# Fitting a minibinder to an Smr domain

How does a small protein hold on to a surface that mixes oily and polar chemistry? On our target, an Smr domain-containing protein from an uncultured Gammaproteobacteria bacterium, aromatic rings and a proline lie among charged and hydrogen-bonding side chains. A binder has to cover the former without stranding the latter. Every structure and binding effect we discuss is a computed prediction, and nothing has been measured.

Here is the target: MRYTKSGISGKMMNKMKRGHIDNVSELDLHGYTIKQTCEALSEFIYREQFEQFVRIIHGKGYRSDNKMSVLKTQVVNFLQQHPQVLAFHSCPPKDGGTGAIFALLKQ

Our first lead is this 64-residue minibinder: MTKEELIEIVKNGTVEEVKKALEEYGKENPDAQTAVTMASYFIDALGKDLEYAQKMAVEALESQ

Folding the sequences together gives this model.
């Protein structure tokens, strides 16, 4: 899963794809309702607004088929519409794989 | 109301005024409901930093 606004370099997208990001703050949304998720994401991005990258853990919601969980769908939709989020990509396996997302924040 | 009028209220209103305006605009403009919902989350979640919440809400509305 990936998303980018215009002007974001392929090098930056590749950093997220490969997990070449150190000391990243993370938010774990396991078990959250949709409302709790949107509120927590709003607060998290506000708190971390001066960081270049963050990691959002939403869990795997599917067992190995093509279905995307309700929680992942809400996280993706929220991030696409948040004014400070410039890009995001699913994490590599070492950083949570399809159960987590790196997001690039507007500085 | 117009989008421009809504944005002016979001910039200058109290939390209560902003939330009422967003709800009314969303009812009048169903295709704007996604942006209105995002703006409402910023106002609800970040009321303790109202300046930031208003900025995020305005940017969400402007990007629709």
């Amino acid at each position: 899963m990936r998303y980018t606004k215009s002007g974001i370099s392929g090098k930056m997208m590749n950093k997220m794809k490969r997990g070449h990001i150190d000391n990243v703050s993370e938010l774990d949304l396991h078990g959250y309702t949709i409302k709790q998720t949107c509120e927590a994401l709003s607060e998290f991005i506000y708190r971390e607004q001066f960081e270049q990258f963050v990691r959002i853990i939403h869990g795997k919601g599917y067992r190995s088929d093509n279905k995307m969980s309700v929680l992942k769908t809400q996280v993706v939709n929220f991030l696409q519409q948040h004014p400070q989020v410039l890009a995001f990509h699913s994490c590599p396996p070492k950083d949570g794989g399809t159960g987590a997302i790196f997001a690039l924040l507007k500085q | 109301m117009t989008k421009e009028e809504l944005i002016e209220i979001v910039k200058n209103g109290t939390v209560e005024e902003v939330k009422k305006a967003l709800e009314e605009y969303g009812k009048e403009n169903p295709d704007a409901q996604t942006a209105v919902t995002m703006a409402s989350y910023f106002i609800d979640a970040l009321g303790k930093d109202l300046e930031y919440a208003q900025k995020m809400a305005v940017e969400a509305l402007e990007s629709q």

Mutations are always in the binder, and each mutant is built from the current lead and compared with it.

## 1. Y52F

We begin in the binder's fourth helix, where Tyr52 lies against target Tyr46 and Gln84 and hydrogen-bonds to the latter. With phenylalanine there, the modelled interaction gets much weaker, and no reliable binding arrangement emerges. Only a hydroxyl has gone, so that hydrogen bond probably matters.

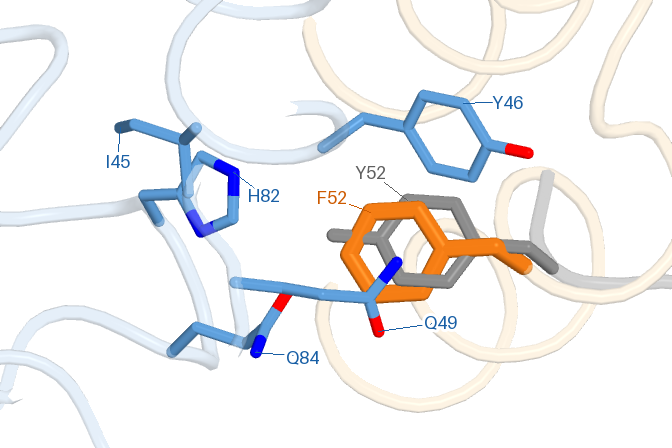
Y52F on the lead's pose near target Tyr46 and Gln84, with the old side chain gray, the new one orange and target residues blue. In every panel, a dashed line is a polar contact in that particular model; the text follows the consensus of the predictions, so the two can differ.

## 2. Q33L and Y52F

The same removal of the hydroxyl now comes with a mutation at Gln33, a third-helix residue with no lasting target contact. Again the modelled interaction weakens greatly. The binder's placement is uncertain, and Leu33 apparently cannot make up for the loss.

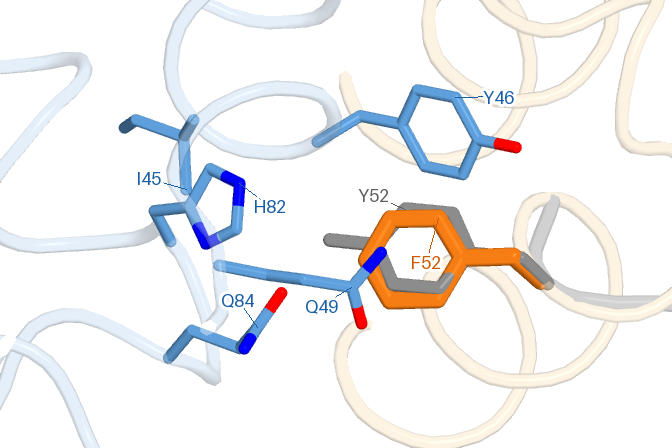
Y52F on the lead's pose, beside target Tyr46 and Gln84.

## 3. Y41K

Tyr41, in the third helix, rests on target Cys38. Lysine makes the modelled interaction far weaker, leaving no dependable pose. A flexible, charged chain is presumably a poor substitute for a broad ring over cysteine.

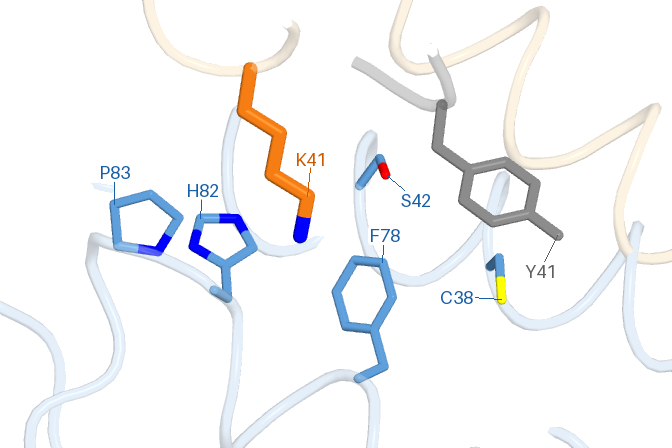
Y41K on the lead's pose, near target Cys38 and Ser42.

## 4. L46I

In the loop between those helices, Leu46 touches target Glu43 and Tyr46. We swap it for its isomer, and the modelled interaction weakens sharply. There are no trustworthy contacts to inspect, but isoleucine branches right beside the backbone, which may strain this turn.

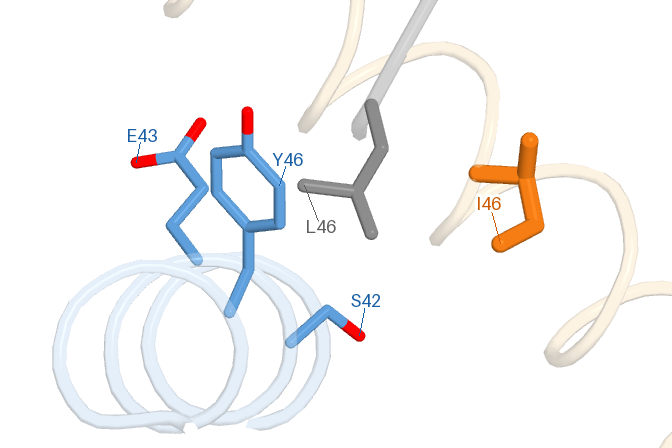
L46I on the lead's pose, with target Ser42, Glu43 and Tyr46.

## 5. A45G, L46N and A57I

Ala45 grazes target Glu39, Ser42 and Glu43 from the end of the third helix. Leu46 sits against target Glu43 and Tyr46, while Ala57, in the fourth helix, has no regular contact. The modelled interaction gets stronger, and we carry all three mutations forward.

Asn46 hydrogen-bonds to target Ser42, Gly45 still only grazes the surface, and Ile57 stays clear. Binder Asp44 gains a salt bridge to target Lys35, though it also presses against the like-charged Glu39. Glycine and asparagine both accommodate tight turns and may help the loop settle, but we cannot apportion the credit.

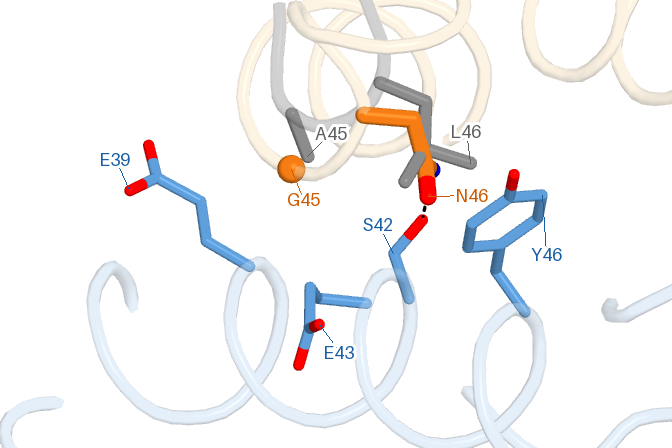
L46N and A45G, with target Glu39, Ser42, Glu43 and Tyr46.

## 6. F42A

From the third helix, Phe42 covers target His82 and Pro83. Cutting it back to alanine gives a weaker modelled interaction. Ala42 makes a backbone hydrogen bond to target Ser42, and binder Met38 leaves target Gln81 while picking up Cys38, Gln74 and Asn77. These additions seemingly cannot replace the ring's nonpolar packing.

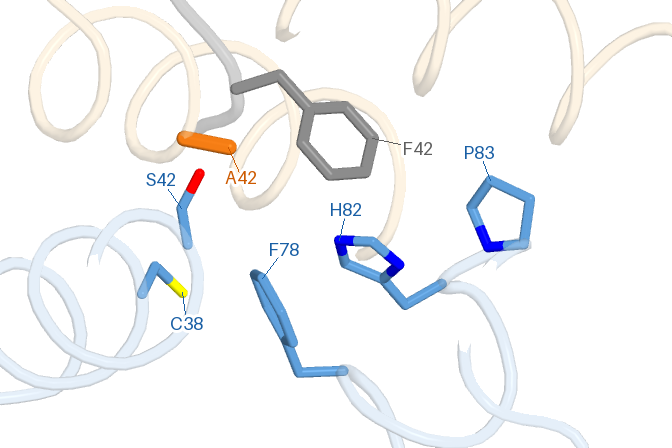
F42A, with target Ser42, Phe78, His82 and Pro83.

## 7. F42N, N46I and M56T

Phe42 meets target His82 and Pro83, Asn46 bonds to target Ser42, and Met56, in the fourth helix, spans target His82, Pro83 and Gln84. Replacing all three leaves the modelled interaction much weaker, with no convincing pose. Losing the ring and introducing Ile46 have each hurt before, so we cannot judge Thr56.

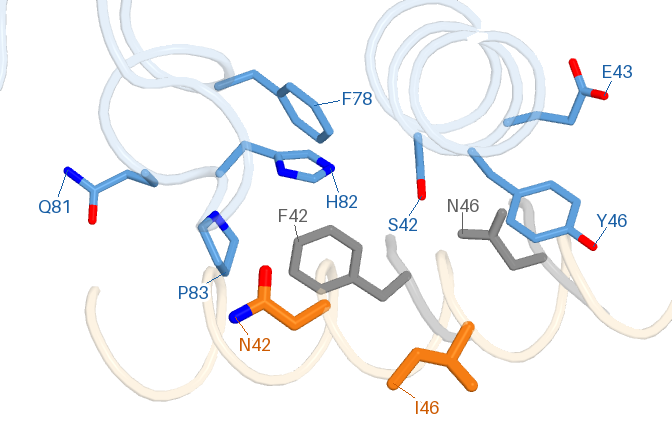
F42N and N46I on the lead's pose, near target Ser42, His82 and Pro83.

## 8. Y41Q and E59K

Tyr41 contacts target Cys38, and Glu59, in the fourth helix, leans on target Pro83. Here we see a large weakening of the modelled interaction, and the complex becomes uncertain. Removing the ring could suffice, although the charge reversal may contribute.

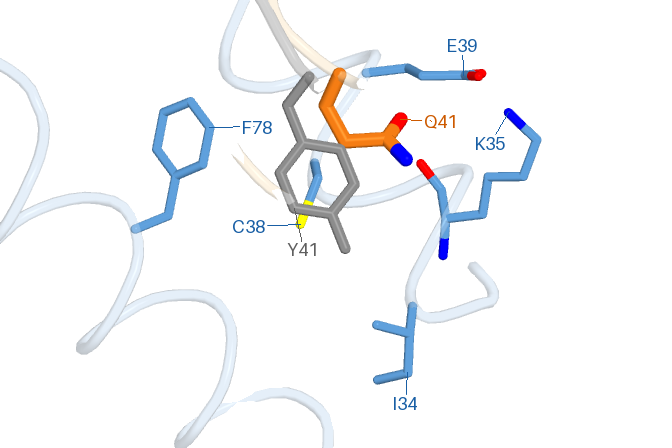
Y41Q, with target Lys35, Cys38 and Glu39.

## 9. A39I and G47S

Neither Ala39 in the third helix nor Gly47 in the loop consistently touches the target. This pair strengthens the modelled interaction, so the mutant becomes the current lead.

Ile39 just brushes target Gln81, and Ser47 makes no persistent contact. Elsewhere, binder Thr34 now meets target Asn77, Ala35 meets target Gln81, and Met38 reaches target Cys38, while Asp44 loses its salt bridge. The third helix may be seated better, through either mutation or both.

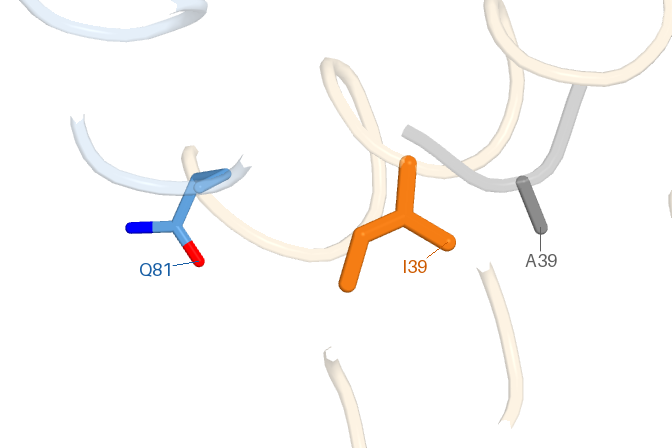
A39I beside target Gln81.

## 10. T34G, Y41L and M56D

Thr34, in the third helix, touches target Asn77. Tyr41 now lies across target Lys35, Cys38 and Glu39, and Met56 covers target His82 through Gln84. The modelled interaction comes out far weaker, without a credible pose. Glycine may loosen the helix, leucine lacks the flat ring, and aspartate puts charge against proline; any could be responsible.

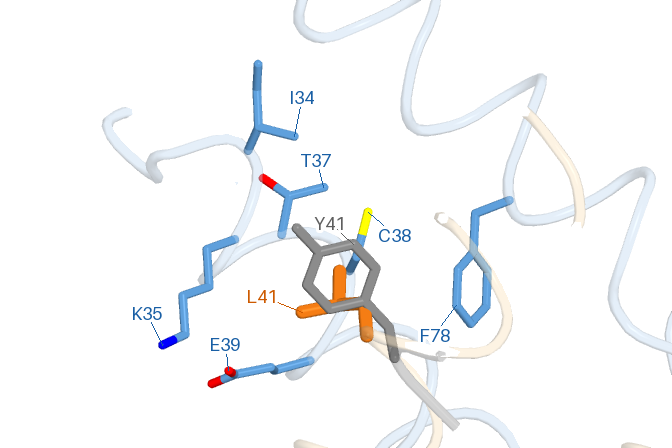
Y41L on the lead's pose, near target Lys35, Cys38 and Glu39.

## 11. G45A and M56A

Gly45 skims target Glu39, Ser42 and Glu43, while Met56 rests on target His82, Pro83 and Gln84. With alanine at both, the modelled interaction is greatly weakened and the placement unreliable. Lost methionine packing is a plausible cause, but the remodelled loop might also need its glycine.

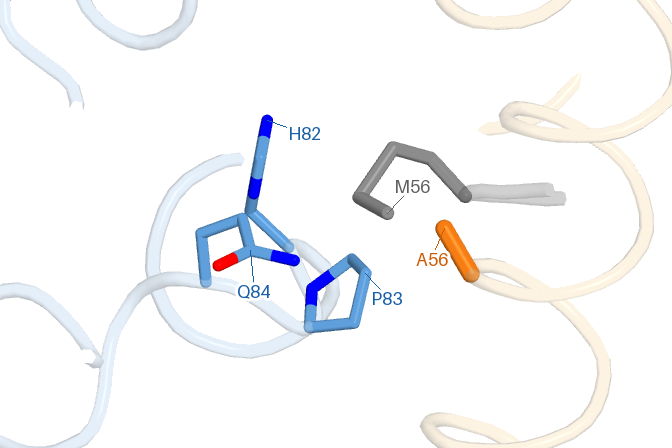
M56A, with target His82, Pro83 and Gln84.

## 12. A35L and Y52E

Ala35, in the third helix, sits against target Gln81, and Tyr52 bridges target Tyr46 and Gln84. A much weaker modelled interaction follows, with no clear pose. Glutamate can accept hydrogen bonds but offers no aromatic face, and leucine may crowd a close contact.

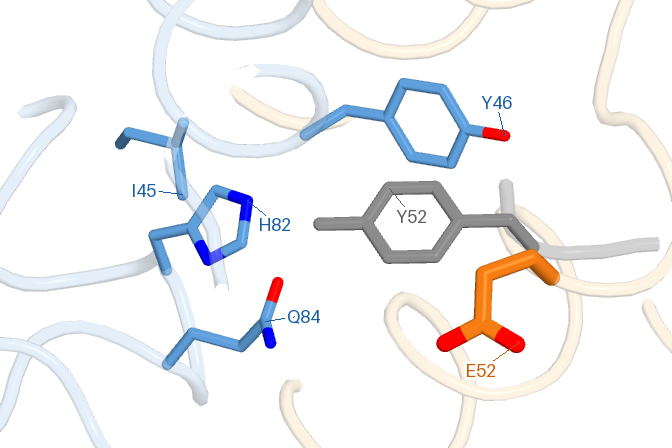
Y52E on the lead's pose, near target Tyr46 and Gln84.

## 13. N46F

Back in the loop, Asn46 hydrogen-bonds to target Ser42. Phenylalanine weakens the modelled interaction drastically, and the binder has no dependable position. The bond cannot form, but leucine was tolerated without it in the starting design, so the ring's bulk may matter too.

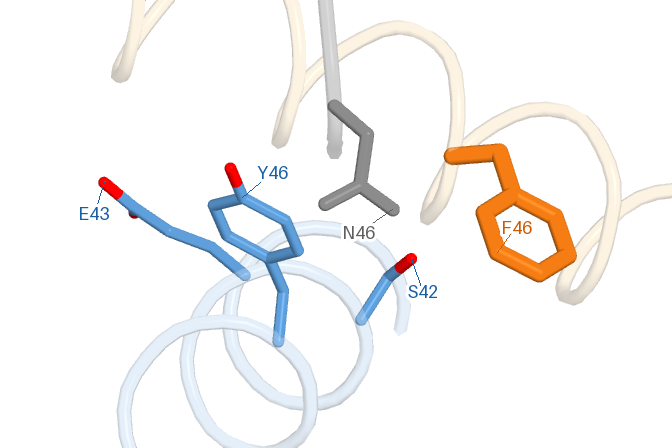
N46F on the lead's pose, with target Ser42, Glu43 and Tyr46.

## 14. T34H, D49W and M56L

Thr34 touches target Asn77, loop residue Asp49 both rests on and hydrogen-bonds to target Tyr46, and Met56 spans target His82 through Gln84. The modelled interaction gets far weaker, and no pose can be trusted. Tryptophan probably sacrifices the hydrogen bond and leucine has less reach than methionine, but the three effects are entangled.

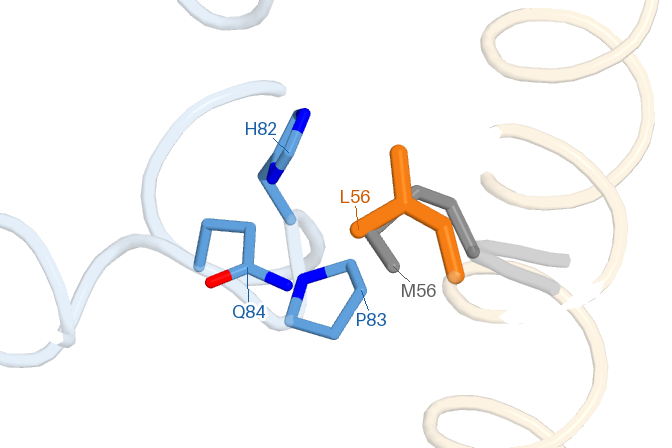
M56L, with target His82, Pro83 and Gln84.

## 15. F42L, D49Y and E59D

Phe42 now nestles among target Phe78, His82 and Pro83. Asp49 bonds to target Tyr46, and Glu59 touches target Pro83. Together these mutations make the modelled interaction much weaker and the arrangement doubtful. Shorter side chains may underfill the proline patch, or tyrosine may crowd the loop.

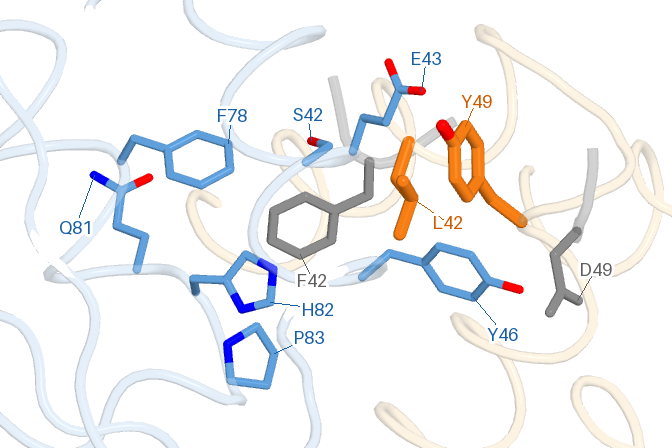
F42L and D49Y, with target Tyr46, Phe78, His82 and Pro83.

## 16. Y52Q

Tyr52 packs against target Tyr46 and Gln84, hydrogen-bonding to the latter. With glutamine, the modelled interaction is far weaker and no firm pose appears. Neither a bare ring nor a polar chain has substituted here, which suggests that the site uses both ring and hydroxyl.

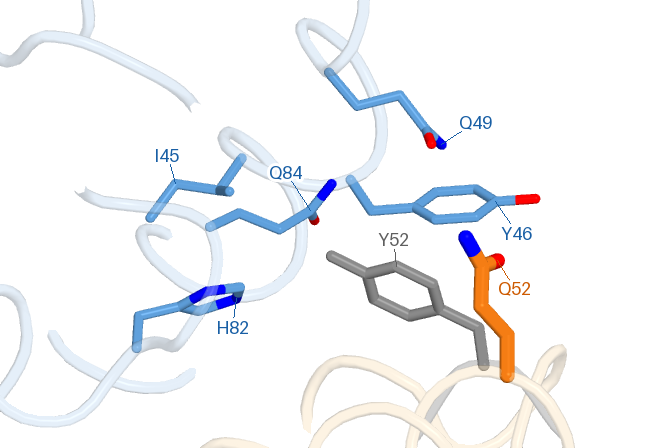
Y52Q on the lead's pose, near target Tyr46 and Gln84.

## 17. I39V

Ile39 makes only glancing contact with target Gln81. Trim it by one carbon, and the modelled interaction gets stronger, so we keep valine. Val39 has no sustained target contact, and binder Gln64 loses a hydrogen bond to target Gln81. The contacts do not explain this gain.

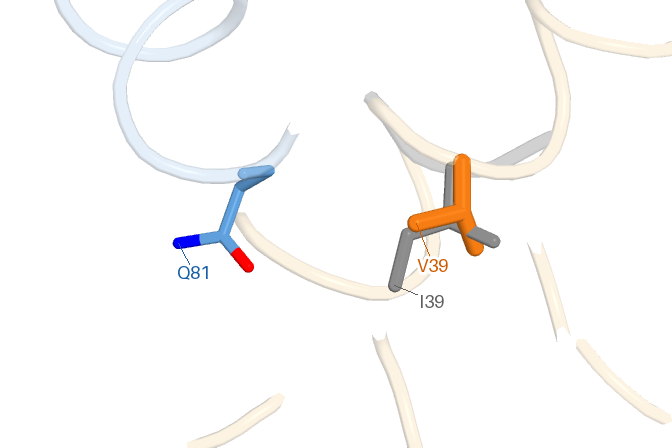
I39V beside target Gln81.

## What this target asks of a binder

The best design overall carries A39V, A45G, L46N, G47S and A57I. Its modelled interaction is far stronger than the starting design's, and its interface is predicted with confidence.

Its sequence is: MTKEELIEIVKNGTVEEVKKALEEYGKENPDAQTAVTMVSYFIDGNSKDLEYAQKMIVEALESQ

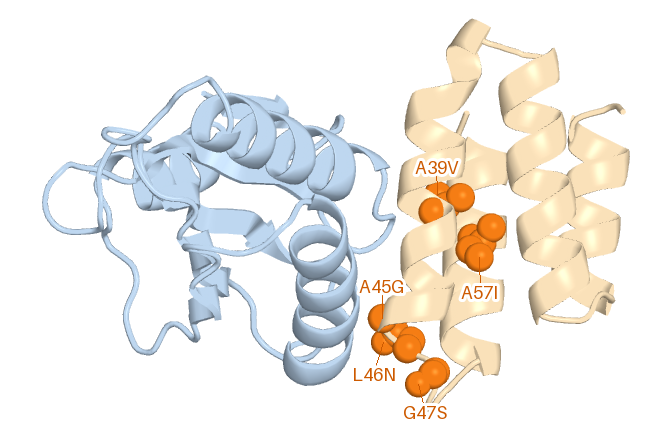
The final complex, with the target pale blue, the binder pale orange and side chains that differ from the start as orange spheres.

The predictions favor three aromatic anchors on the binder: Tyr41 over target Lys35 and Cys38, Phe42 against target Phe78, His82 and Pro83, and Tyr52 on target Tyr46 with a hydrogen bond to Gln84. In the loop they favor a compact, polar Asn46 facing target Ser42, introduced together with Gly45 and Ile57.

Around these, the models retain flexible, nonpolar Met38 by target Phe78 and Met56 by target Pro83, plus Asp49 as a hydrogen-bond partner for target Tyr46. Small Thr34 and Ala35 meet target Asn77 and Gln81, and Glu59 borders target Pro83. None of these was mutated alone, so their individual requirements are less certain.

The predictions argue against removing the binder's aromatic rings, dropping the Tyr52 hydroxyl, or putting isoleucine or phenylalanine at binder position 46. They favor preserving those anchors while adjusting the loop and edge positions such as 39.